# Shaping an antibody against whipworm major sperm protein

The target is major sperm protein from Trichuris, the whipworm, a member of the family that powers the crawling of nematode sperm. The site combines loops and helical segments from distant parts of its sequence, with acidic side chains beside small hydrophobic patches. Every structure and binding outcome here comes from computer prediction, and none from measurement.

Target sequence: MAEPSPESDVLEKVKVDCSSLRIVLSTEEDQVTKIRLCNPTDHIIAFKIKSTRPNLVTGTRPMGFVRPMRAGKLLIRFKKVPPDSQEFVAERSSVTSDHLTIVIAVPPADVNLEDPVIVWKGPNGPPKFQKRFQIPVEYVPPDSPEAVVLQTAARAFDKKADGSNEPEEEEMQRGK

Starting antibody variable domains: VH: EVQLVESGGGLVQPGGSLRLSCAASGFTFSVYSMHWVRQAPGKGLEWVASIYTKEGTTSYADSVKGRFTISADTSKNTAYLQMNSLRAEDTAVYYCARSYLQRLRYWGQGTLVTVSS VL: DIQMTQSPSSLSASVGDRVTITCRASQSINNRLAWYQQKPGKAPKLLIYSASTLKSGVPSRFSGSRSGTDFTLTISSLQPEDFATYYCQQVLQPPYTFGQGTKVEIK

Predicted structure:
């Protein structure tokens, strides 16, 4: 049971825009999708992203901040599997235990925004008050009807495009 | 290595029946679809049928509905095409293929079916 | 059913030429289009999926594009091994129909 605090009240207002990630594994390319971490508060929010399977699914920016009144664009990379991994693709399509955890906290007022690691692994230990979003990762069988829909929504991961043209934050949209 | 080997082709009279087999190796069926695609001599490719093996969901081209039945035996890693009421226009090389997101990534070598008196 | 109209049915070209093949869907298929190459006596092989994504190992001289329901396969500089027949296929919904094919021949 979390203790009531001003920080906990702030964290309660922060939301994510999805309840699960559904993905079709690919032997051809890494893929990327996004999770919006919506910060409607007047505080900076620190985040970190954990994965039950960091070699397969992970955040491209595993720690960072979302400034007040902004939404963080958390890019989630799904790594391609080797071409001869036909059995692995079949096995993953039945797994229900994989997930991401997004951990958020209010960082110290004097935080260095260029060093998010200090928030979580600094000399004072991790923040006392935290909120966690646990987001299941569900692997859709590649030839199911749903897989066709998901494929049209997914974007191929391109290191140049992800690094040069997409902002890490955006202004909050109405109703989000 | 993924391999698909078709068998069961041959000469058959109009109105007859034939069963094609597609033996698969290098993968298990569980989350893939198997397809049959045919090519009449000198002609283009025609998609015939598919089966999504996890749920047994089948689909057919209009030209073969009611006459052809696609099936799979996951214990044998084999797909089948039962062809009934054969017509001269069914004469073709029949390929089996395994899809990934319904695009046909792996193909067999084909087996010839000739429907003639 | 979705009809795929492919053109031209054949073309003659020389090594080094730029070759363009088009395929039109009778209704929207989003990017659910694949291109295949077939050489005589052999099974087709997948070249391009999702309209514009090259399959691993396919030479970069091949490219695909989409404008609405019109799809284009381009070979920027034709090589001797590219003389073959090319097919488009919609892979959105059954029946997963093919175009009629385009035979690319030596001029």
């Amino acid at each position: 049971m979390a203790e009531p605090s001003p920080e906990s009240d702030v964290l309660e207002k922060v939301k994510v825009d999805c309840s699960s990630l559904r993905i079709v594994l690919s032997t051809e390319e890494d893929q990327v999708t996004k999770i919006r971490l919506c910060n409607p508060t007047d505080h900076i929010i620190a985040f970190k992203i954990k994965s039950t399977r960091p070699n397969l699914v992970t955040g491209t920016r595993p720690m960072g901040f979302v400034r007040p009144m902004r939404a963080g664009k958390l890019l989630i990379r799904f790594k391609k599997v080797p071409p001869d991994s036909q059995e692995f693709v079949a096995e993953r399509s039945s797994v229900t235990s994989d997930h991401l955890t997004i951990v958020i906290a209010v960082p110290p007022a004097d935080v260095n925004l260029e060093d998010p690691v200090i928030v979580w692994k600094g000399p004072n230990g991790p923040p006392k008050f935290q909120k966690r979003f646990q987001i299941p990762v569900e692997y859709v069988p590649p030839d199911s009807p749903e897989a066709v829909v998901l494929q049209t929504a997914a974007r191929a991961f391109d290191k140049k495009a992800d690094g040069s043209n997409e902002p890490e934050e955006e202004e909050m949209q109405r109703g989000k | 290595e993924v391999q698909l080997v078709e068998s069961g082709g041959g000469l058959v009279q109009p109105g007859g029946s034939l069963r094609l087999s597609c033996a698969a190796s290098g993968f298990t069926f569980s989350v893939y679809s198997m397809h049959w695609v045919r090519q009449a001599p000198g002609k283009g490719l025609e998609w015939v049928a598919s089966i999504y093996t996890k749920e047994g969901t089948t689909s057919y081209a209009d030209s073969v509905k009611g006459r052809f039945t696609i099936s799979a035996d996951t214990s044998k890693n084999t797909a089948y095409l039962q062809m009934n009421s054969l017509r001269a226009e069914d004469t073709a090389v029949y390929y089996c293929a395994r899809s990934y997101l319904q695009r046909l990534r792996y193909w067999g070598q084909g087996t010839l079916v000739t429907v003639s008196s | 059913d979705i009809q795929m109209t492919q053109s031209p049915s054949s073309l003659s070209a020389s090594v080094g030429d730029r070759v363009t093949i088009t395929c039109r869907a009778s209704q929207s298929i989003n990017n659910r289009l694949a291109w295949y190459q077939q050489k005589p006596g052999k099974a087709p092989k997948l070249l391009i999926y999702s309209a514009s994504t090259l399959k691993s190992g396919v030479p970069s001289r091949f490219s695909g594009s989409r404008s609405g329901t019109d799809f284009t396969l381009t070979i920027s500089s034709l090589q001797p091994e590219d003389f073959a027949t090319y097919y488009c296929q919609q892979v959105l919904q059954p029946p997963y129909t093919f175009g009629q094919g385009t035979k690319v021949e030596i001029k």

Numbering runs sequentially along each chain. Antibody residues are labelled heavy-chain or light-chain, and all others belong to the target. At the start, the heavy chain covers target Gln86 to Ala90 and the loop around Asp143, while both chains reach Glu28 and the helix around Val148. Each step alters the parent sequence, meaning the best design so far.

## Around the target's Asp143 loop

The first step pairs heavy-chain L101H with light-chain N30L. With these replacements in place, predicted binding is weaker than for the parent sequence. Heavy-chain Leu101 rests against target Val24, Ala147 and Gln151 while its backbone bonds to Pro142 and Asp143, and light-chain Asn30 touches Thr152. A rigid, polar histidine may fit that space poorly, but the variant has no reliable modelled placement, and neither replacement is tested alone.

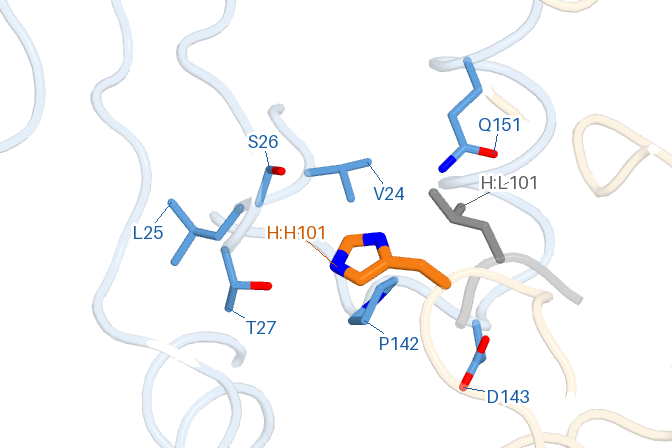
Heavy-chain L101H near target Val24, Pro142, Asp143 and Gln151, with the old side chain gray, the new one orange and target residues blue. In every panel, a dashed line is a polar contact in that particular model; some don't hold up in repeat predictions, and the text doesn't count them.

Next comes heavy-chain V31I, which has little effect on predicted target engagement. Isoleucine keeps valine's contacts with Ala90, Pro141, Pro142 and Asp143, and the longer side chain also reaches Val89. Elsewhere, heavy-chain Tyr32 loses its hydrogen bond to the Gln86 backbone and light-chain Asn30 leaves Thr152, perhaps offsetting the added packing. The parent sequence stays.

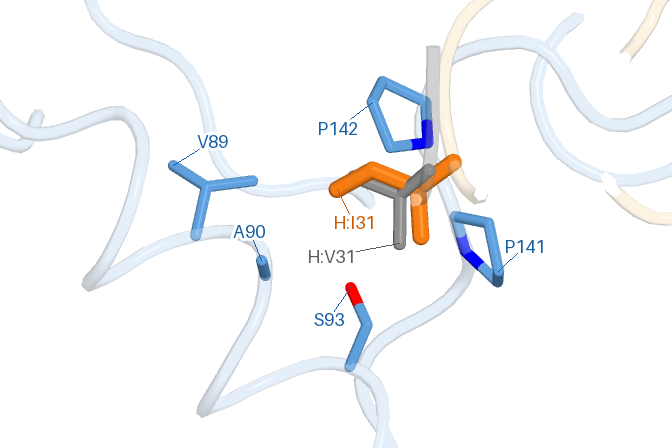
Heavy-chain V31I beside target Val89, Ala90, Pro141 and Pro142.

For heavy-chain Y32F with R98I, the outcome is a large predicted loss of engagement. Both original side chains hydrogen-bond to target Gln86, which neither phenylalanine nor isoleucine can do. Removing those polar groups together may be the cause, although the resulting complex is too uncertain to inspect.

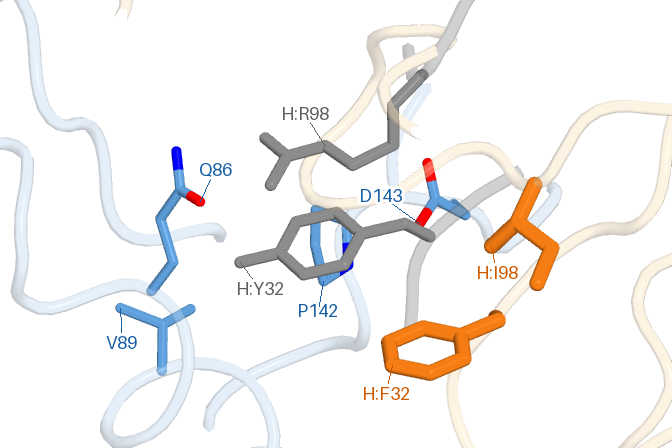
Heavy-chain Y32F and R98I near target Gln86, Val89 and Pro142.

The next step combines heavy-chain V31I, L101S and Q102L with light-chain S56N. As a result, predicted affinity rises, and all four enter the parent sequence. Heavy-chain Ile31 extends to target Val89 and Ser93, though its backbone bond to Asp143 goes. Heavy-chain Ser101 trades leucine's packing for a hydrogen bond to Gln151, while heavy-chain Leu102 trades a side-chain hydrogen bond for packing against Asp143 and Val148. Both keep their backbone bonds to Asp143, as light-chain Asn56 does to Glu28. Reversing the order of hydrophobic and polar side chains may suit this surface, but the credit belongs to the set.

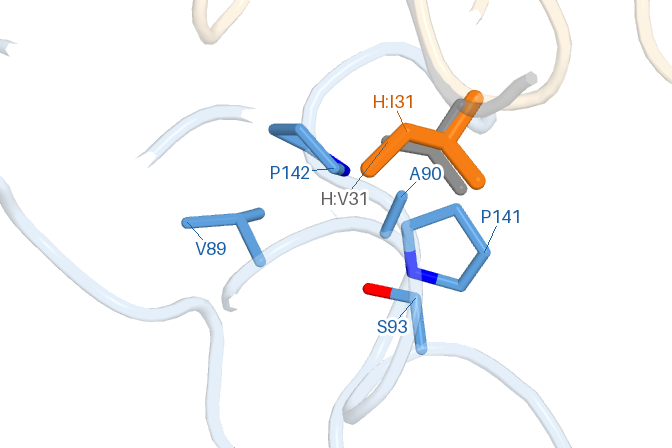
Heavy-chain V31I with target Val89, Ala90, Ser93, Pro141 and Pro142.

With heavy-chain T57I and light-chain N30S in place, predicted binding is stronger, and both are carried forward. Heavy-chain Thr57 has no lasting contact, whereas isoleucine settles against target Pro145, a natural partner for a nonpolar side chain. Light-chain position 30 only grazes Thr152 before and after, and light-chain Arg32 picks up packing against Val148. The added packing plausibly explains the gain.

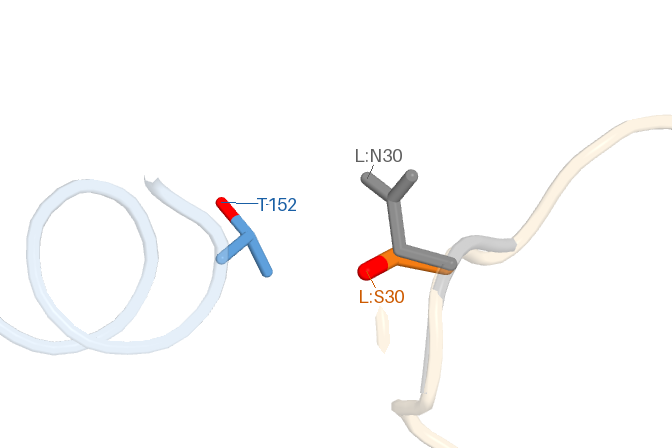
Light-chain N30S beside target Thr152.

## The heavy-chain tyrosines

Heavy-chain I31Y, S33R, Y52N and Y106E arrive together, and their effect is a sharp reduction in predicted engagement. In the parent sequence, heavy-chain Ile31 lies against target Val89, Ala90 and Pro142, heavy-chain Ser33 and Tyr52 hold the Asp143 loop, and heavy-chain Tyr106 bonds to Gln86. The variant finds no dependable position. Crowding from the larger side chains and the loss of aromatic packing are both possible reasons.

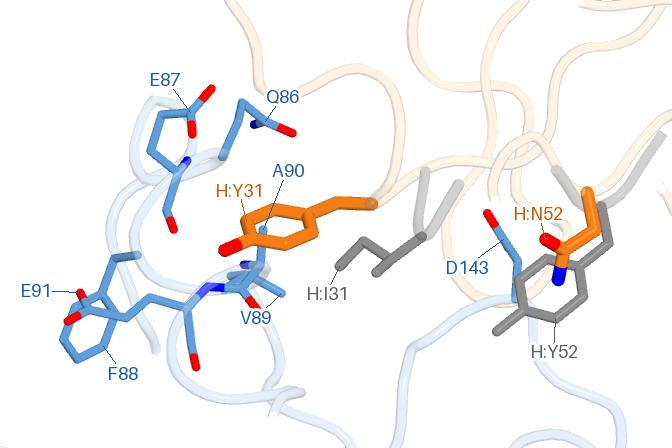
Heavy-chain I31Y and Y52N, laid onto the earlier design's pose, with target Gln86 to Glu91 and Asp143.

For heavy-chain Y32W and Y106H with light-chain R32G and N56I, the predicted outcome is a large loss. Tryptophan still packs against the target, but the hydrogen bonds from both heavy-chain tyrosines to Gln86 vanish, along with that from heavy-chain Arg98. Light-chain Gly32 gives up Val148 and Gln151, and light-chain Ile56 loses asparagine's side-chain bonds to Thr27 and Glu28. New light-chain contacts at Thr152 apparently cannot make up for this.

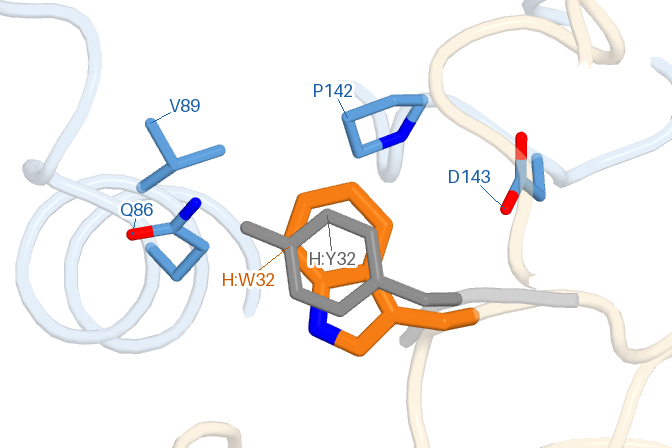
Heavy-chain Y32W among target Gln86, Val89, Pro142 and Asp143.

As a result of heavy-chain Y100F alone, predicted affinity falls steeply. The tyrosine hydrogen-bonds to the backbone of target Leu25 and nestles among Leu25, Thr27, Val89 and Pro142. Phenylalanine lacks only the hydroxyl, yet no convincing complex emerges. This suggests that the hydroxyl's bond anchors the ring between these segments of the target.

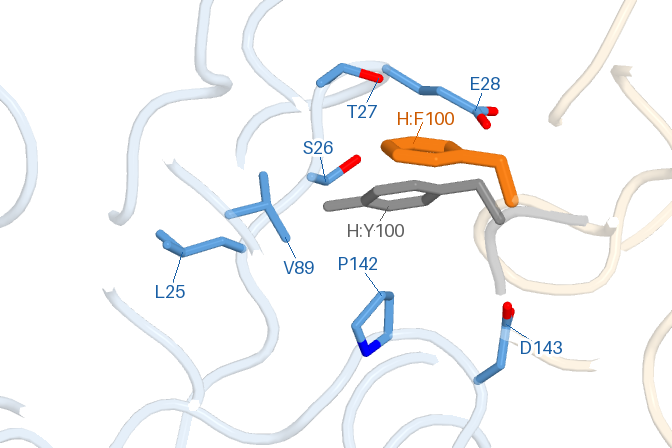
Heavy-chain Y100F near target Leu25, Thr27, Val89 and Pro142.

With heavy-chain Y100T instead, predicted binding is far weaker than for the parent sequence, and the placement is again uncertain. Threonine has a hydroxyl, but is probably too short to deliver it to Leu25 or to replace the ring's packing.

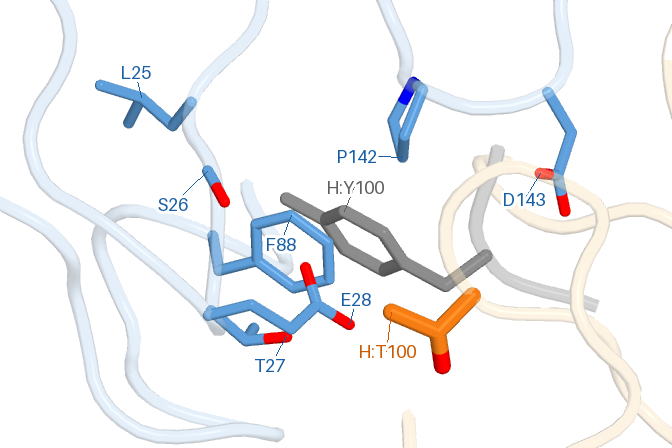
Heavy-chain Y100T near target Leu25, Thr27, Phe88 and Pro142.

## The edge at target Glu28

This step joins heavy-chain R105V and Y106E to light-chain N31F and Y49K. Predicted engagement is comparable to that of the parent sequence, which is retained. The heavy-chain replacements remove a salt bridge to target Glu28 and hydrogen bonds to Thr27 and Gln86, and heavy-chain Tyr32 and Arg98 also lose bonds to Gln86.

In exchange, light-chain Lys49 bonds to Thr27, light-chain Ser50 to Glu28 and the heavy-chain Gly26 backbone to Gln86, while light-chain Phe31 leans on Arg155. These polar target residues seem able to accept different partners.

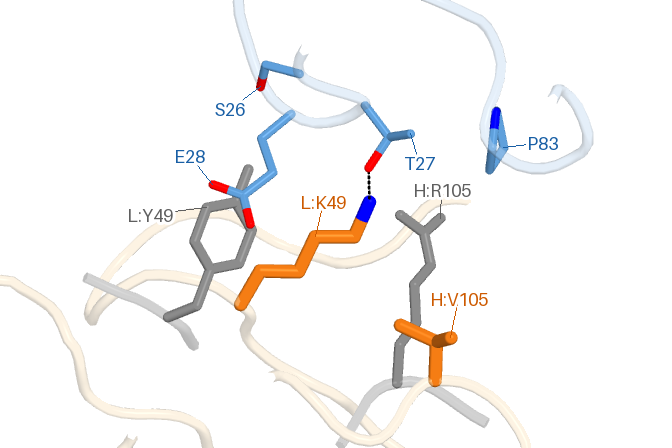
Light-chain Y49K and heavy-chain R105V near target Ser26, Thr27, Glu28 and Pro83.

## Along the target helix from Pro145

The outcome of heavy-chain S101N is a predicted loss of engagement. Asparagine adds hydrogen bonds to the backbones of target Pro142 and Ala147, but only presses against Gln151, where serine forms a bond. Meanwhile, heavy-chain Tyr100 loses its packing with Thr27 and Val89, and light-chain Arg32 with Val148. The larger residue may gain its bonds at its neighbours' expense.

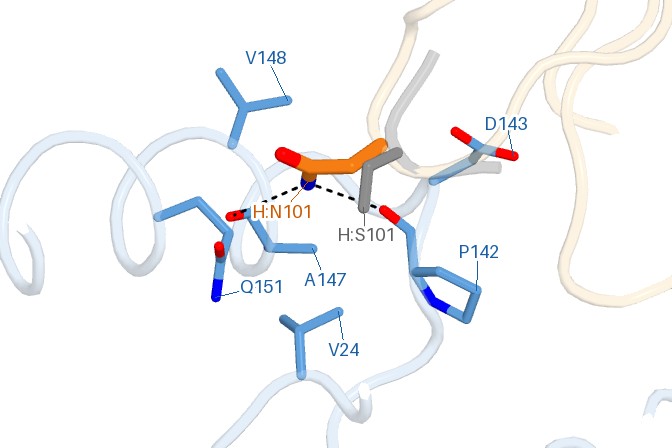
Heavy-chain S101N among target Pro142, Asp143, Ala147 and Gln151.

As a result of heavy-chain E55F and R103V, predicted affinity drops. The original residues merely brush target Pro145 and Gln151, respectively, and neither hydrophobic replacement finds a stable partner. The cost may be indirect, since heavy-chain Arg105 loses its bond to Thr27 and light-chain Arg32 comes away from Val148.

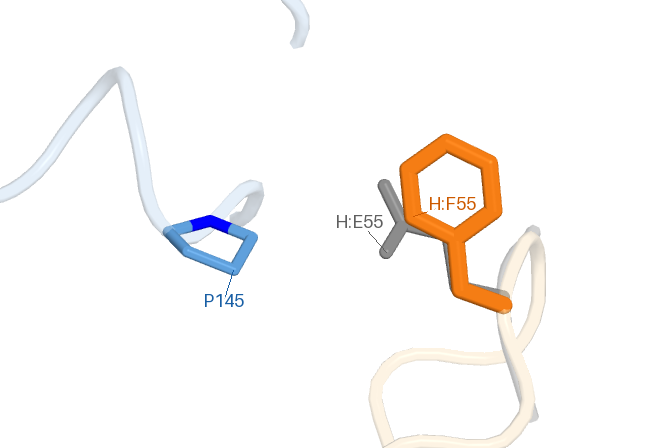
Heavy-chain E55F beside target Pro145.

With heavy-chain R103N in place, predicted binding is stronger, and this becomes the parent sequence. Arginine only skims target Gln151, and asparagine makes no persistent contact. Light-chain Tyr49 gains a hydrogen bond to Glu28, while heavy-chain Tyr32 loses one to Gln86 and heavy-chain Tyr100 stops touching Thr27. These contacts do not clearly explain the improvement.

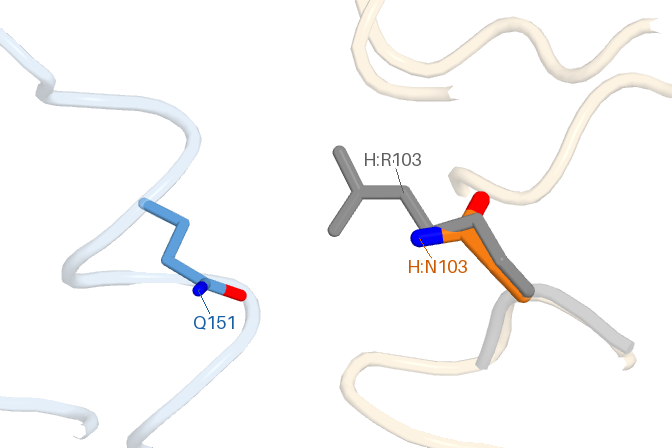
Heavy-chain R103N beside target Gln151.

## The contact at target Leu25 and the light-chain rim

Heavy-chain Y100K comes with light-chain K55N, and the effect is greatly reduced predicted engagement. The variant cannot be placed reliably. Light-chain Lys55 hardly meets target Glu28, whereas heavy-chain Tyr100 bonds to Leu25 and fits against Val89 and Pro142. Given the earlier single replacements, exchanging that ring for a flexible, charged lysine is the likelier cause.

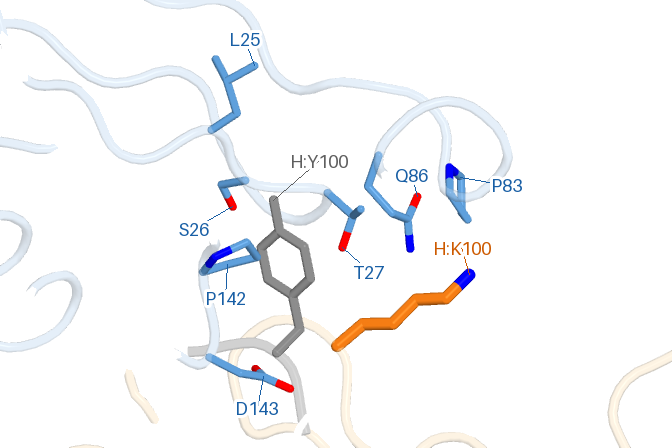
Heavy-chain Y100K near target Leu25, Thr27, Gln86 and Pro142.

For light-chain S30N with L54R, the predicted outcome is essentially no change, so the parent sequence stands. The restored asparagine packs against target Thr152 and bonds to its backbone, light-chain position 54 stays at the fringe of Glu28, and heavy-chain Tyr100 loses packing with Leu25. An extra bond at the rim need not improve the whole.

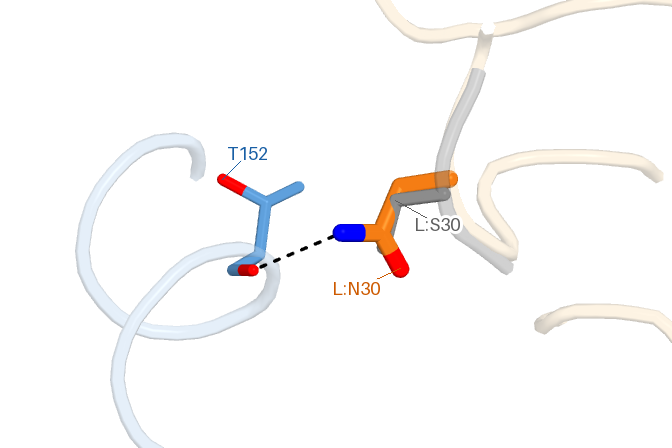
Light-chain S30N beside target Thr152.

As a result of heavy-chain I31V, Y100F, S101A and L102Q, much predicted affinity is lost. The antibody shifts: heavy-chain Phe100 lies against target Gln86, Glu87 and Pro142 with no bond to Leu25, and heavy-chain Val31 moves to Glu91 and Pro141. Heavy-chain Ala101 and Gln102 keep backbone bonds to Asp143, but serine's bond to Gln151 is gone. Heavy-chain Val2 and Phe27 leave Gln86, while heavy-chain Arg98 gains a salt bridge to Glu87. The shift fits an anchoring role for the tyrosine, though the other replacements may contribute.

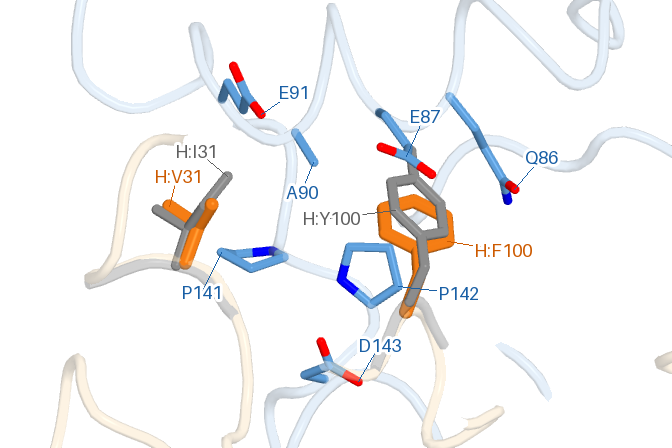
Heavy-chain Y100F and I31V, with the old binder laid onto the new pose, near target Gln86, Glu87, Glu91, Pro141 and Pro142.

## The whole interface

The best design carries heavy-chain V31I, T57I, L101S, Q102L and R103N, plus light-chain N30S and S56N. Its predicted binding is far better than the starting antibody's, with moderate confidence in the modelled interface.

Final sequence: VH: EVQLVESGGGLVQPGGSLRLSCAASGFTFSIYSMHWVRQAPGKGLEWVASIYTKEGITSYADSVKGRFTISADTSKNTAYLQMNSLRAEDTAVYYCARSYSLNLRYWGQGTLVTVSS VL: DIQMTQSPSSLSASVGDRVTITCRASQSISNRLAWYQQKPGKAPKLLIYSASTLKNGVPSRFSGSRSGTDFTLTISSLQPEDFATYYCQQVLQPPYTFGQGTKVEIK

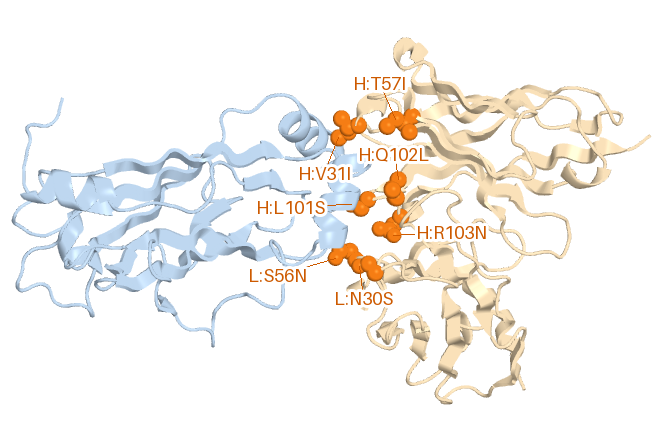
The final complex, with the target pale blue, the antibody pale orange and side chains that differ from the start as orange spheres.

Above all, the predictions favor tyrosine at heavy-chain position 100, with its ring against target Val89 and Pro142 and its hydroxyl at the Leu25 backbone. They also favor surrounding Asp143 with hydrogen bonds, from heavy-chain Ser99 and the backbone at heavy-chain positions 33, 101 and 102. Heavy-chain position 101 does better with a small serine than with asparagine, and heavy-chain position 103 with asparagine than with arginine. Branched hydrophobic residues at heavy-chain positions 31, 57 and 102 belong to the favored combinations, though none shows a gain in isolation.

Around this core, the favored designs offer polar partners to Gln86, Glu28 and Gln151, such as heavy-chain Arg98, Arg105 and Tyr106 and light-chain Arg32, Tyr49 and Asn56. The predictions argue against replacing heavy-chain Tyr100 and, less directly, against crowding the Asp143 loop or stripping Gln86 of hydrogen bonds without supplying others.